Side-chain replacements in a minibinder against a DUF7674 protein

The target was a DUF7674 domain-containing protein from Candidatus Paracaedibacteraceae, and the sequence used may represent a single domain of it.

Target sequence: MSRFDFSKYCNDKLFATFPKLFKDDRYKKIIHETLGDPELTAHTIYEDVFFDYVFSLISEDSLKNKAEIKKAFELIEELANHEDIETRCVVDVSFIEPLLAKLKPTRDIEKYLGSKSLEMAREIGASMFGFNPITWEKEED

The site was mostly helical and rich in acidic side chains, with nonpolar ones scattered among them and a loop contributing to the surface. The binder was a helical miniprotein of 82 residues.

Starting binder sequence: SEEDEEELEELREIVRDAKAEYYEAEEELGDDEGFDFKRLKRVYYKLRYLYEVLRYQGSDLDEDAVQEVYDLGQELREIVSQ

Co-folded model of the target and the binder:
Amino acid sequence: MSRFDFSKYCNDKLFATFPKLFKDDRYKKIIHETLGDPELTAHTIYEDVFFDYVFSLISEDSLKNKAEIKKAFELIEELANHEDIETRCVVDVSFIEPLLAKLKPTRDIEKYLGSKSLEMAREIGASMFGFNPITWEKEED
Amino acid sequence: SEEDEEELEELREIVRDAKAEYYEAEEELGDDEGFDFKRLKRVYYKLRYLYEVLRYQGSDLDEDAVQEVYDLGQELREIVSQ
Repeated sequence: MSRFDFSKYCNDKLFATFPKLFKDDRYKKIIHETLGDPELTAHTIYEDVFFDYVFSLISEDSLKNKAEIKKAFELIEELANHEDIETRCVVDVSFIEPLLAKLKPTRDIEKYLGSKSLEMAREIGASMFGFNPITWEKEED
Repeated sequence: SEEDEEELEELREIVRDAKAEYYEAEEELGDDEGFDFKRLKRVYYKLRYLYEVLRYQGSDLDEDAVQEVYDLGQELREIVSQ
């Protein structure tokens, strides 16, 4: 009986969308090591490669990156809507969590995420980071 | 349920063992620069997946037990996100 391989699915979607990452000197070693290791999953690729790449584009703050950034978040929204819970967890844990940790000001996340991925971000922001899900202000204990 | 409580106890042991491996390596090396965090990250990803399932698909575990799964994950995240 075949079982859904969320890791292969997520990685295939990423590399079909951004094939240039295979040749990027920042990422090609990590990609080859991770894809060759049966104990590593899409979580490693999405956090150490995809998120790092997208955040570097955001940090450049250049209009030339706008279309590339949009394409990245469209992929994130597609995966956030996937029926497979492990696929949604890759988005949740390995992209949205680090995004919430690093993006300043945090409310700018609304500029990037689509409807489903934004819903995820509000839930994670509240439960893991203490953010108010509407204002994105952090509640202090 | 008793099955859920046994699984939670197994998770506690897994986290405890993983942390012990990390701290033993740190003590021997003097820092953690040579430590391979891949195993700790795998345990973290599994705990986050379990938390998502327990929270959204339902469980016999009470809210305190579900919170403990979350807290175990956060212990590992603090280590691997240094």

All structures were predicted, and all changes in binding were computed from those structures rather than measured. At the start, the binder met the target mainly through helix 2, with some help from helix 3. Each variant was made from the parent sequence, meaning the best design up to that point, and every replacement was in the binder.

Variant 1 combined Lys41→Asp, Arg48→His and Tyr70→Phe. Lys41 had formed a salt bridge with target Asp48, and Tyr70 a hydrogen bond to the backbone of target Ser127. Binder Arg48 had bridged to target Asp92 and Glu97 while lying against target Val93 and Met128. Considered together, the replacements tended to worsen predicted binding. No reliable bound arrangement emerged. Removing positive charges that faced acidic partners was a plausible cause, though no single replacement could be blamed.

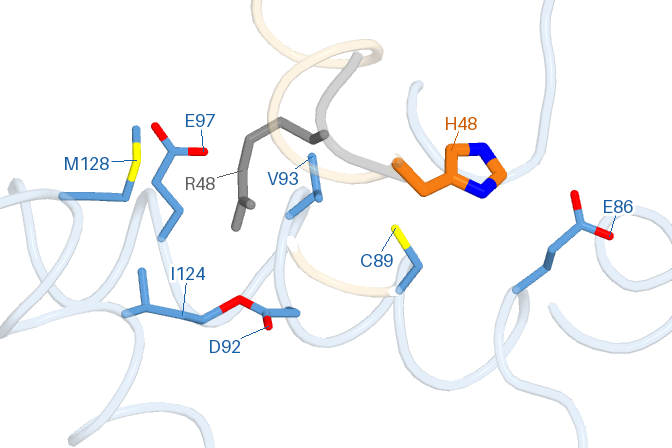
Arg48→His is shown near target Asp92, Val93, Glu97 and Met128, with the old side chain gray, the new one orange and target residues blue. In every panel, a dashed line is a polar contact in that particular model; the description keeps to bonds found in a majority of the models.

Variant 2 carried Tyr49→Ser, in helix 2, where the tyrosine had rested on target Ile85, Glu86 and Cys89. The prediction suggested that this rendered the binder more potent than the parent sequence. Ser49 hydrogen-bonded to target His43, and binder Tyr56 settled onto target Ile85, although binder Tyr45 left target Val93. A smaller side chain may have let the helix seat more comfortably. Ser49 was carried forward.

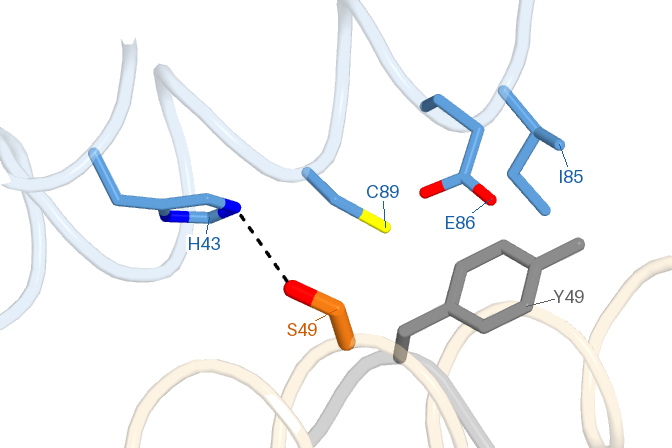
Tyr49→Ser is shown with target His43, Ile85, Glu86 and Cys89.

Variant 3 made Arg42→Pro, Arg48→Lys and Glu52→Asp, all in helix 2. Arg42 had paired with target Asp37 and touched target Leu40, Arg48 had retained its starting contacts, and Glu52 had lain on target Cys89, close to the like charge of target Asp92. With the parent sequence as the baseline, the set sharply lowered predicted affinity. The binder could not be placed with confidence. Proline may have disrupted the helix, but the accompanying replacements could also have contributed.

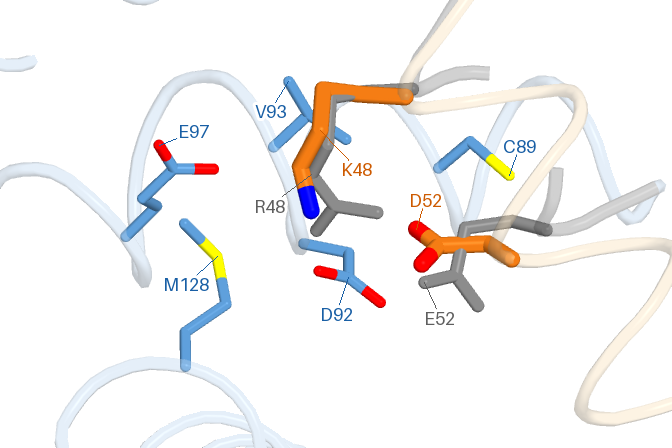
Arg48→Lys and Glu52→Asp are shown with target Cys89, Asp92, Val93, Glu97 and Met128.

Variant 4 combined Tyr44→His, Glu52→Tyr and Tyr70→Arg. Tyr44 had leaned on and hydrogen-bonded to target Glu97, Glu52 had sat by target Cys89 and Asp92, and Tyr70 had only grazed target Ser127 and Met128. Introducing them gave a large improvement in predicted binding. Tyr52 lay across target Ile85, Arg88, Cys89 and Asp92 and hydrogen-bonded to that aspartate, whereas His44 and Arg70 had no lasting partners.

The binder also shifted and engaged helix 1: Arg12 reached the backbone of target Ser127, Val15 met target Met128, and Lys19 paired with target Glu97. In exchange, binder Arg48 left target Asp92 and Met128, and Ser49 left target His43. Trading a repelled carboxylate for a hydrogen-bonding aromatic ring probably helped, but the changes at 44 and 70 may have permitted the shift, so the credit belonged to the group. All three were kept.

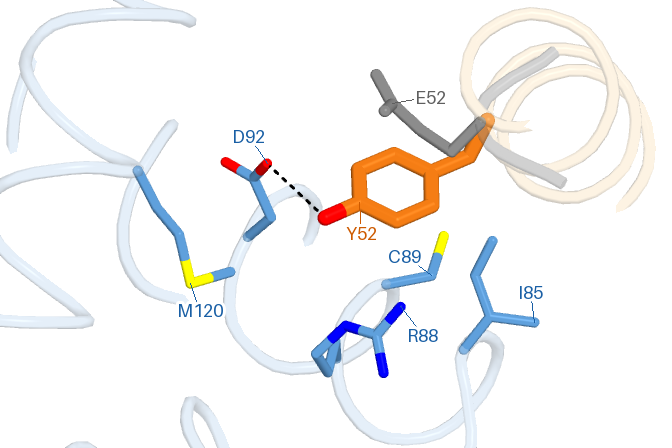
Glu52→Tyr is shown with target Ile85, Arg88, Cys89, Asp92 and Met120.

Variant 5 carried Arg42→Glu, Val53→Glu and Gln74→Arg. Arg42 had touched target Glu39 and Val53 target Ile85, while Gln74, in helix 3, had no regular partner. Predicted binding with this set worsened greatly. Glu42 touched target Leu40 but approached target Asp37, and Glu53 stayed on target Ile85 but approached target Glu86. Arg74 remained unengaged, and binder Tyr52 lost its hydrogen bond. Repulsion between the added acids and those of the target was the likely explanation.

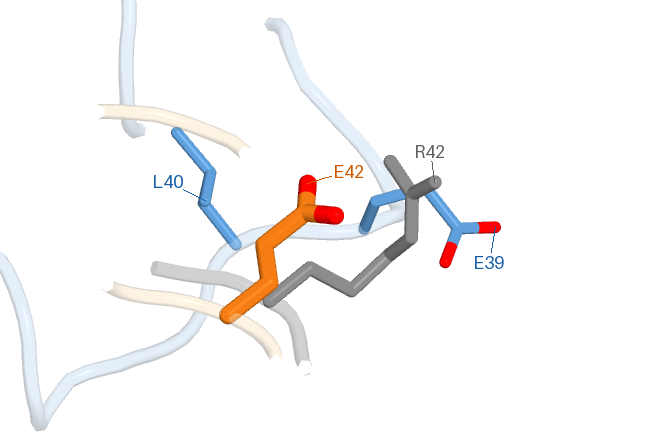
Arg42→Glu is shown with target Glu39 and Leu40.

Variant 6 made Tyr23→Val, Lys41→Arg and Arg48→Met. Tyr23, in helix 1, had rested on and hydrogen-bonded to target Glu47, and Lys41 had paired with target Asp48. Binder Arg48 had lain on target Val93 and bridged to target Glu97. Taken together, these tended to make modelled binding much worse. Arg41 preserved its salt bridge, but Val23 lost touch with the target, and Met48 made only nonpolar contact with target Val93 and Met128. The binder moved, breaking the interactions of its Arg12, Val15 and Lys19. Loosening of helix 1 seemed a reasonable explanation.

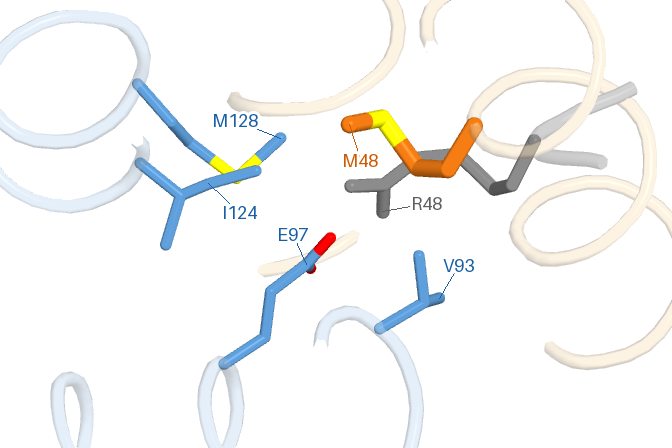
Arg48→Met is shown with target Val93, Glu97, Ile124 and Met128.

Variant 7 carried Arg48→Met alone, replacing the arginine that spanned target Val93 and Glu97. In the model, this rendered the binder less potent than the parent sequence. Methionine touched target Val93 and Met128 but could not form the salt bridge, and the same helix 1 interactions disappeared as the binder shifted. The charge therefore appeared to help set the binder's orientation. The milder decline suggested that the replacement at 23 or 41 had added to the loss in variant 6.

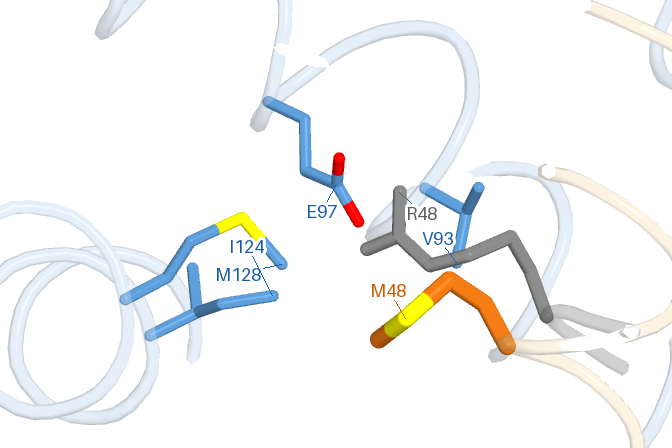
Arg48→Met is shown beside target Val93, Glu97, Ile124 and Met128.

Variant 8 combined Arg12→Gln, Tyr52→Asn and Tyr56→Phe. Arg12 had bonded to the backbone of target Ser127, Tyr52 had covered the patch from target Ile85 to Asp92, and Tyr56 had touched target Ile85. Against the parent sequence as baseline, the combination lowered computed affinity. Phe56 kept its contact, but Gln12 had no consistent partner and Asn52 reached only target Cys89. The binder shifted and shed further helix 1 interactions. Losing the broad ring at 52 plausibly mattered, although it was not tested alone.

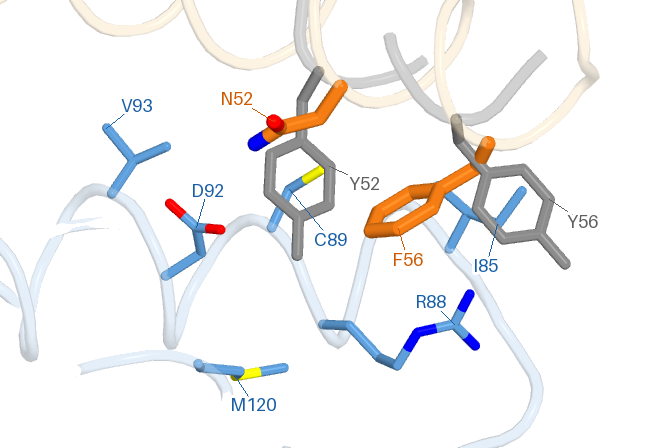
Tyr52→Asn and Tyr56→Phe are shown with target Ile85, Arg88, Cys89 and Asp92.

Variant 9 carried Arg12→Leu, at the helix 1 position that had hydrogen-bonded to the backbone of target Ser127. Introducing it brought an improvement in predicted binding. Leu12 only brushed target Ser127 and Met128, but binder Arg16 took over the backbone bond, and Tyr56 exchanged its contact with target Ile85 for a hydrogen bond to target Glu123. The benefit was probably indirect, perhaps because Arg16 was better placed for that bond. Leu12 joined the parent sequence.

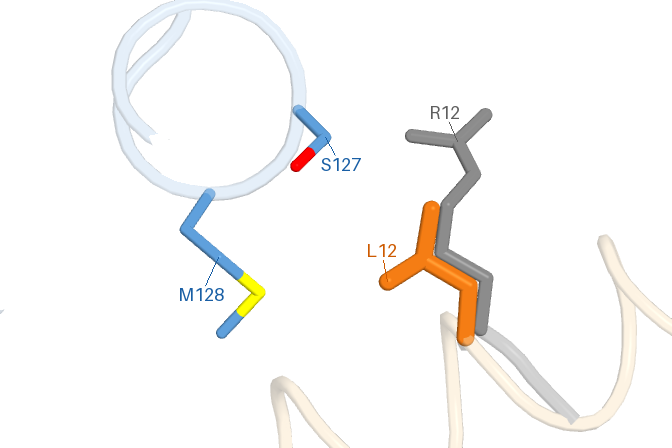
Arg12→Leu is shown with target Ser127 and Met128.

Variant 10 applied Arg48→Met to this new parent sequence, in which the arginine still touched target Val93 and paired with target Glu97. Modelled binding with the replacement worsened. Met48 again lay on target Val93 and Met128, and the binder moved, pulling Val15 and Arg16 off the target. New hydrogen bonds from His44 to target Glu97 and from Ser49 to target His43 apparently did not compensate.

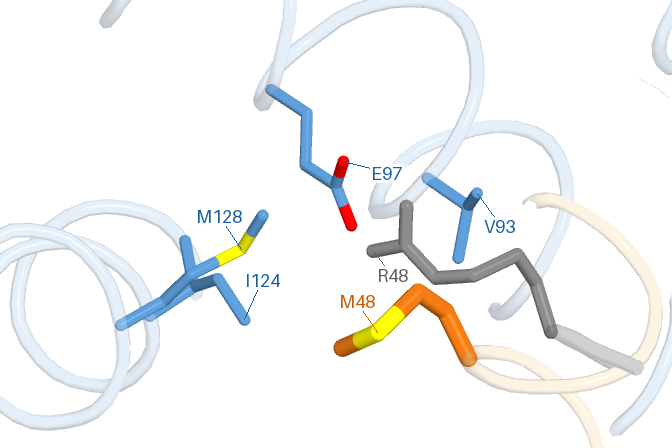
Arg48→Met is shown among target Val93, Glu97, Ile124 and Met128.

Variant 11 carried only Arg42→Glu, where the arginine had rested against Glu39 in the target loop. Considered alone, this replacement tended to worsen predicted binding severely. Glu42 touched target Leu40 but put its charge beside target Glu39. Elsewhere, binder Lys19 lost its salt bridge and Tyr52 its hydrogen bond, suggesting that repulsion at the loop unsettled the wider interface.

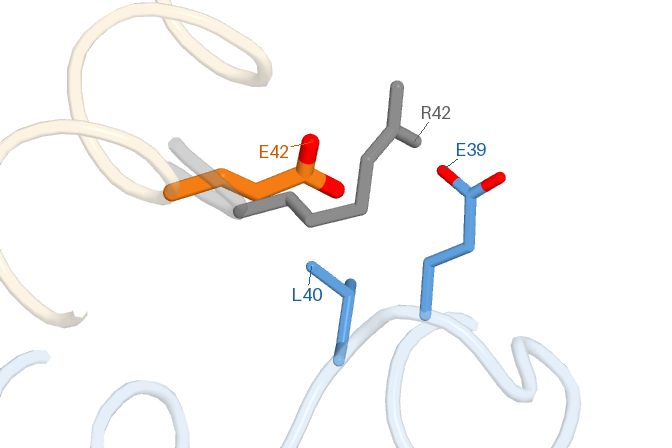
Arg42→Glu is shown beside target Glu39 and Leu40.

Variant 12 made Arg16→Ile, Arg55→Asp and Gln57→Met. Arg16 had bonded to the backbone of target Ser127 and lain on target Met128, Arg55 had paired with target Glu123, and Gln57, in a binder loop, had skimmed target Ile85. The prediction indicated that these left the binder far less potent than the parent sequence. None of the new side chains held a contact, and the binder shifted, separating Val15 from target Met128 and Lys19 from target Glu97. Loss of the arginines was the likeliest cause, though their shares were unresolved.

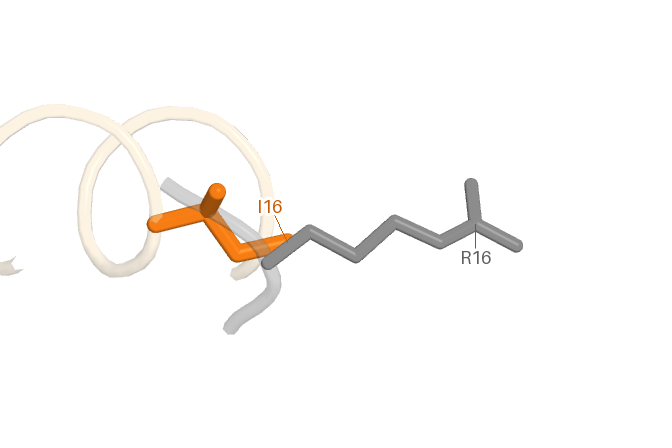
Arg16→Ile is shown with the old binder overlaid on the new pose and no target residue near enough to draw.

Variant 13 carried Gln74→Arg, at a helix 3 position without a persistent target contact. With the parent sequence as the reference, it kept predicted affinity at about baseline. Arg74 found no partner either, which suggested that added positive charge did little unless it met a target acid. The replacement was not kept.

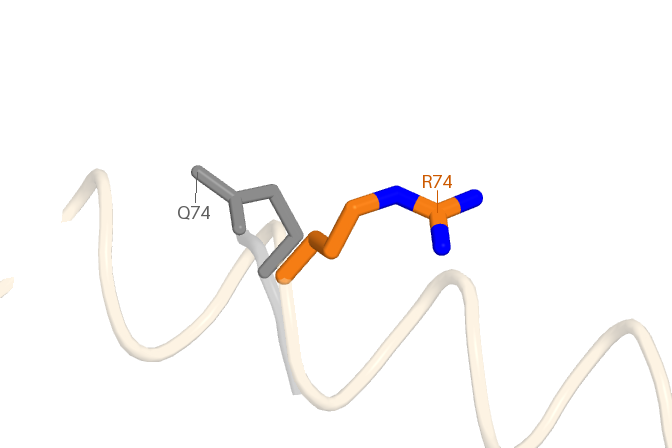
Gln74→Arg is shown with no target residue close enough to draw.

Variant 14 combined Lys19→Ala, Arg42→Glu and Gln74→Arg. Lys19 had lain against target Glu97 and Met128 and bridged to the glutamate, Arg42 had touched target Glu39, and Gln74 had been unengaged. Introducing the set produced a decline in computed binding. Ala19 scarcely reached the lysine's partners, Glu42 again sat near target Glu39, and Arg74 stayed free. Binder Tyr22 replaced Tyr23 on target Glu47. Repulsion at 42 probably contributed, but the contacts did not clearly explain why the loss was smaller than with Arg42→Glu alone.

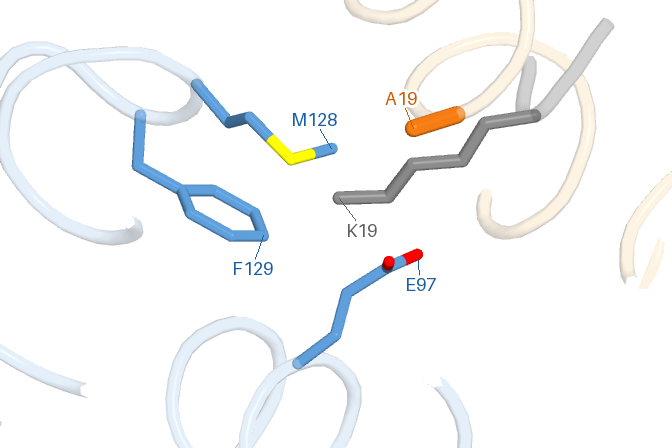
Lys19→Ala is shown with target Glu97, Met128 and Phe129.

Variant 15 grouped Arg42→Glu, Arg48→Met and Gln74→Arg. Arg42 had contacted target Glu39, Arg48 target Val93 and Glu97, and Gln74 nothing consistently. Predicted binding with these replacements worsened markedly. Glu42 lay on target Leu40 near target Asp37, Met48 retained only target Val93, and Arg74 had no partner. Binder Tyr23 also left target Glu47, which binder Glu26 now approached. Added repulsion and a missing salt bridge probably acted together.

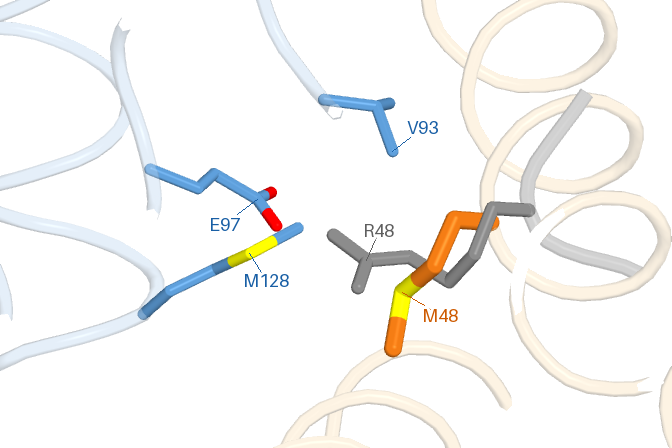
Arg48→Met is shown with target Val93, Glu97 and Met128.

Variant 16 carried Tyr45→Leu, in the middle of helix 2, where the tyrosine had rested on target His43 and hydrogen-bonded to target Glu47. Considered against the parent sequence, it tended to make predicted binding far worse. Leu45 still touched the histidine but had no hydroxyl to offer the glutamate, and the binder shifted, detaching Val15 and Arg16. The tyrosine seemed to help position the whole binder, whether through its ring, its hydroxyl or both.

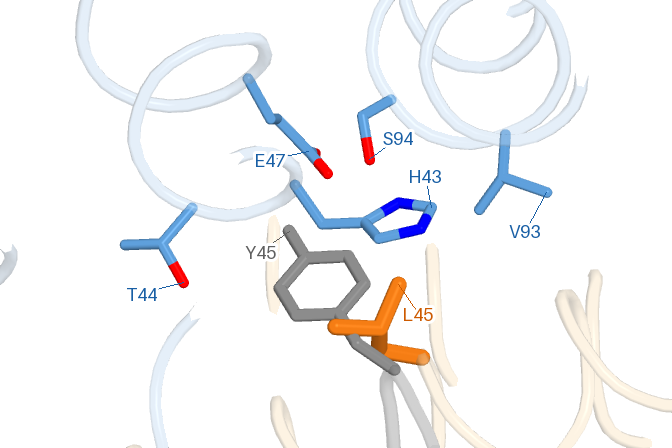
Tyr45→Leu is shown with target His43, Thr44, Glu47, Val93 and Ser94.

The best design overall was variant 9, which carried Arg12→Leu, Tyr44→His, Tyr49→Ser, Glu52→Tyr and Tyr70→Arg. It was predicted to bind far better than the starting design, and its interface was modelled with confidence.

Final binder sequence: SEEDEEELEELLEIVRDAKAEYYEAEEELGDDEGFDFKRLKRVHYKLRSLYYVLRYQGSDLDEDAVQEVRDLGQELREIVSQ

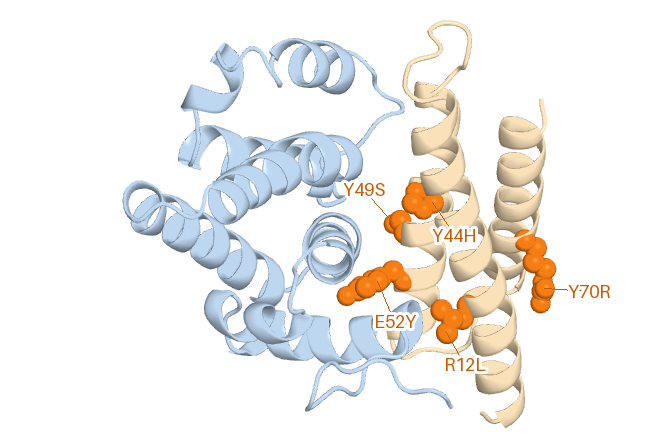
The final complex is shown with the target pale blue, the binder pale orange and the side chains that differ from the start as orange spheres.

Overall, the predictions favored a binder that met this acidic site with well-placed basic side chains and tyrosines. On helix 2, single replacements gave the clearest support for arginine at 42 beside target Glu39, tyrosine at 45 on target His43 and Glu47, arginine at 48 across target Val93 and Glu97, and a small serine at 49. Tyrosine at 52, covering target Ile85 to Asp92, was supported by grouped replacements, as were a positive charge at 41 for target Asp48 and arginine at 55 for target Glu123, which binder Tyr56 also contacted. Helix 1 completed the favored interface, with Val15 and Arg16 at target Met128, Lys19 at target Glu97, Tyr23 at target Glu47, and leucine preferred over arginine at 12.

The predictions disfavored acids facing the target's acids, above all at binder position 42, as well as methionine at 48, leucine at 45 and a bulky tyrosine at 49. Proline within helix 2 was also suspect, and extra positive charge without a partner, as at 74, brought no predicted gain.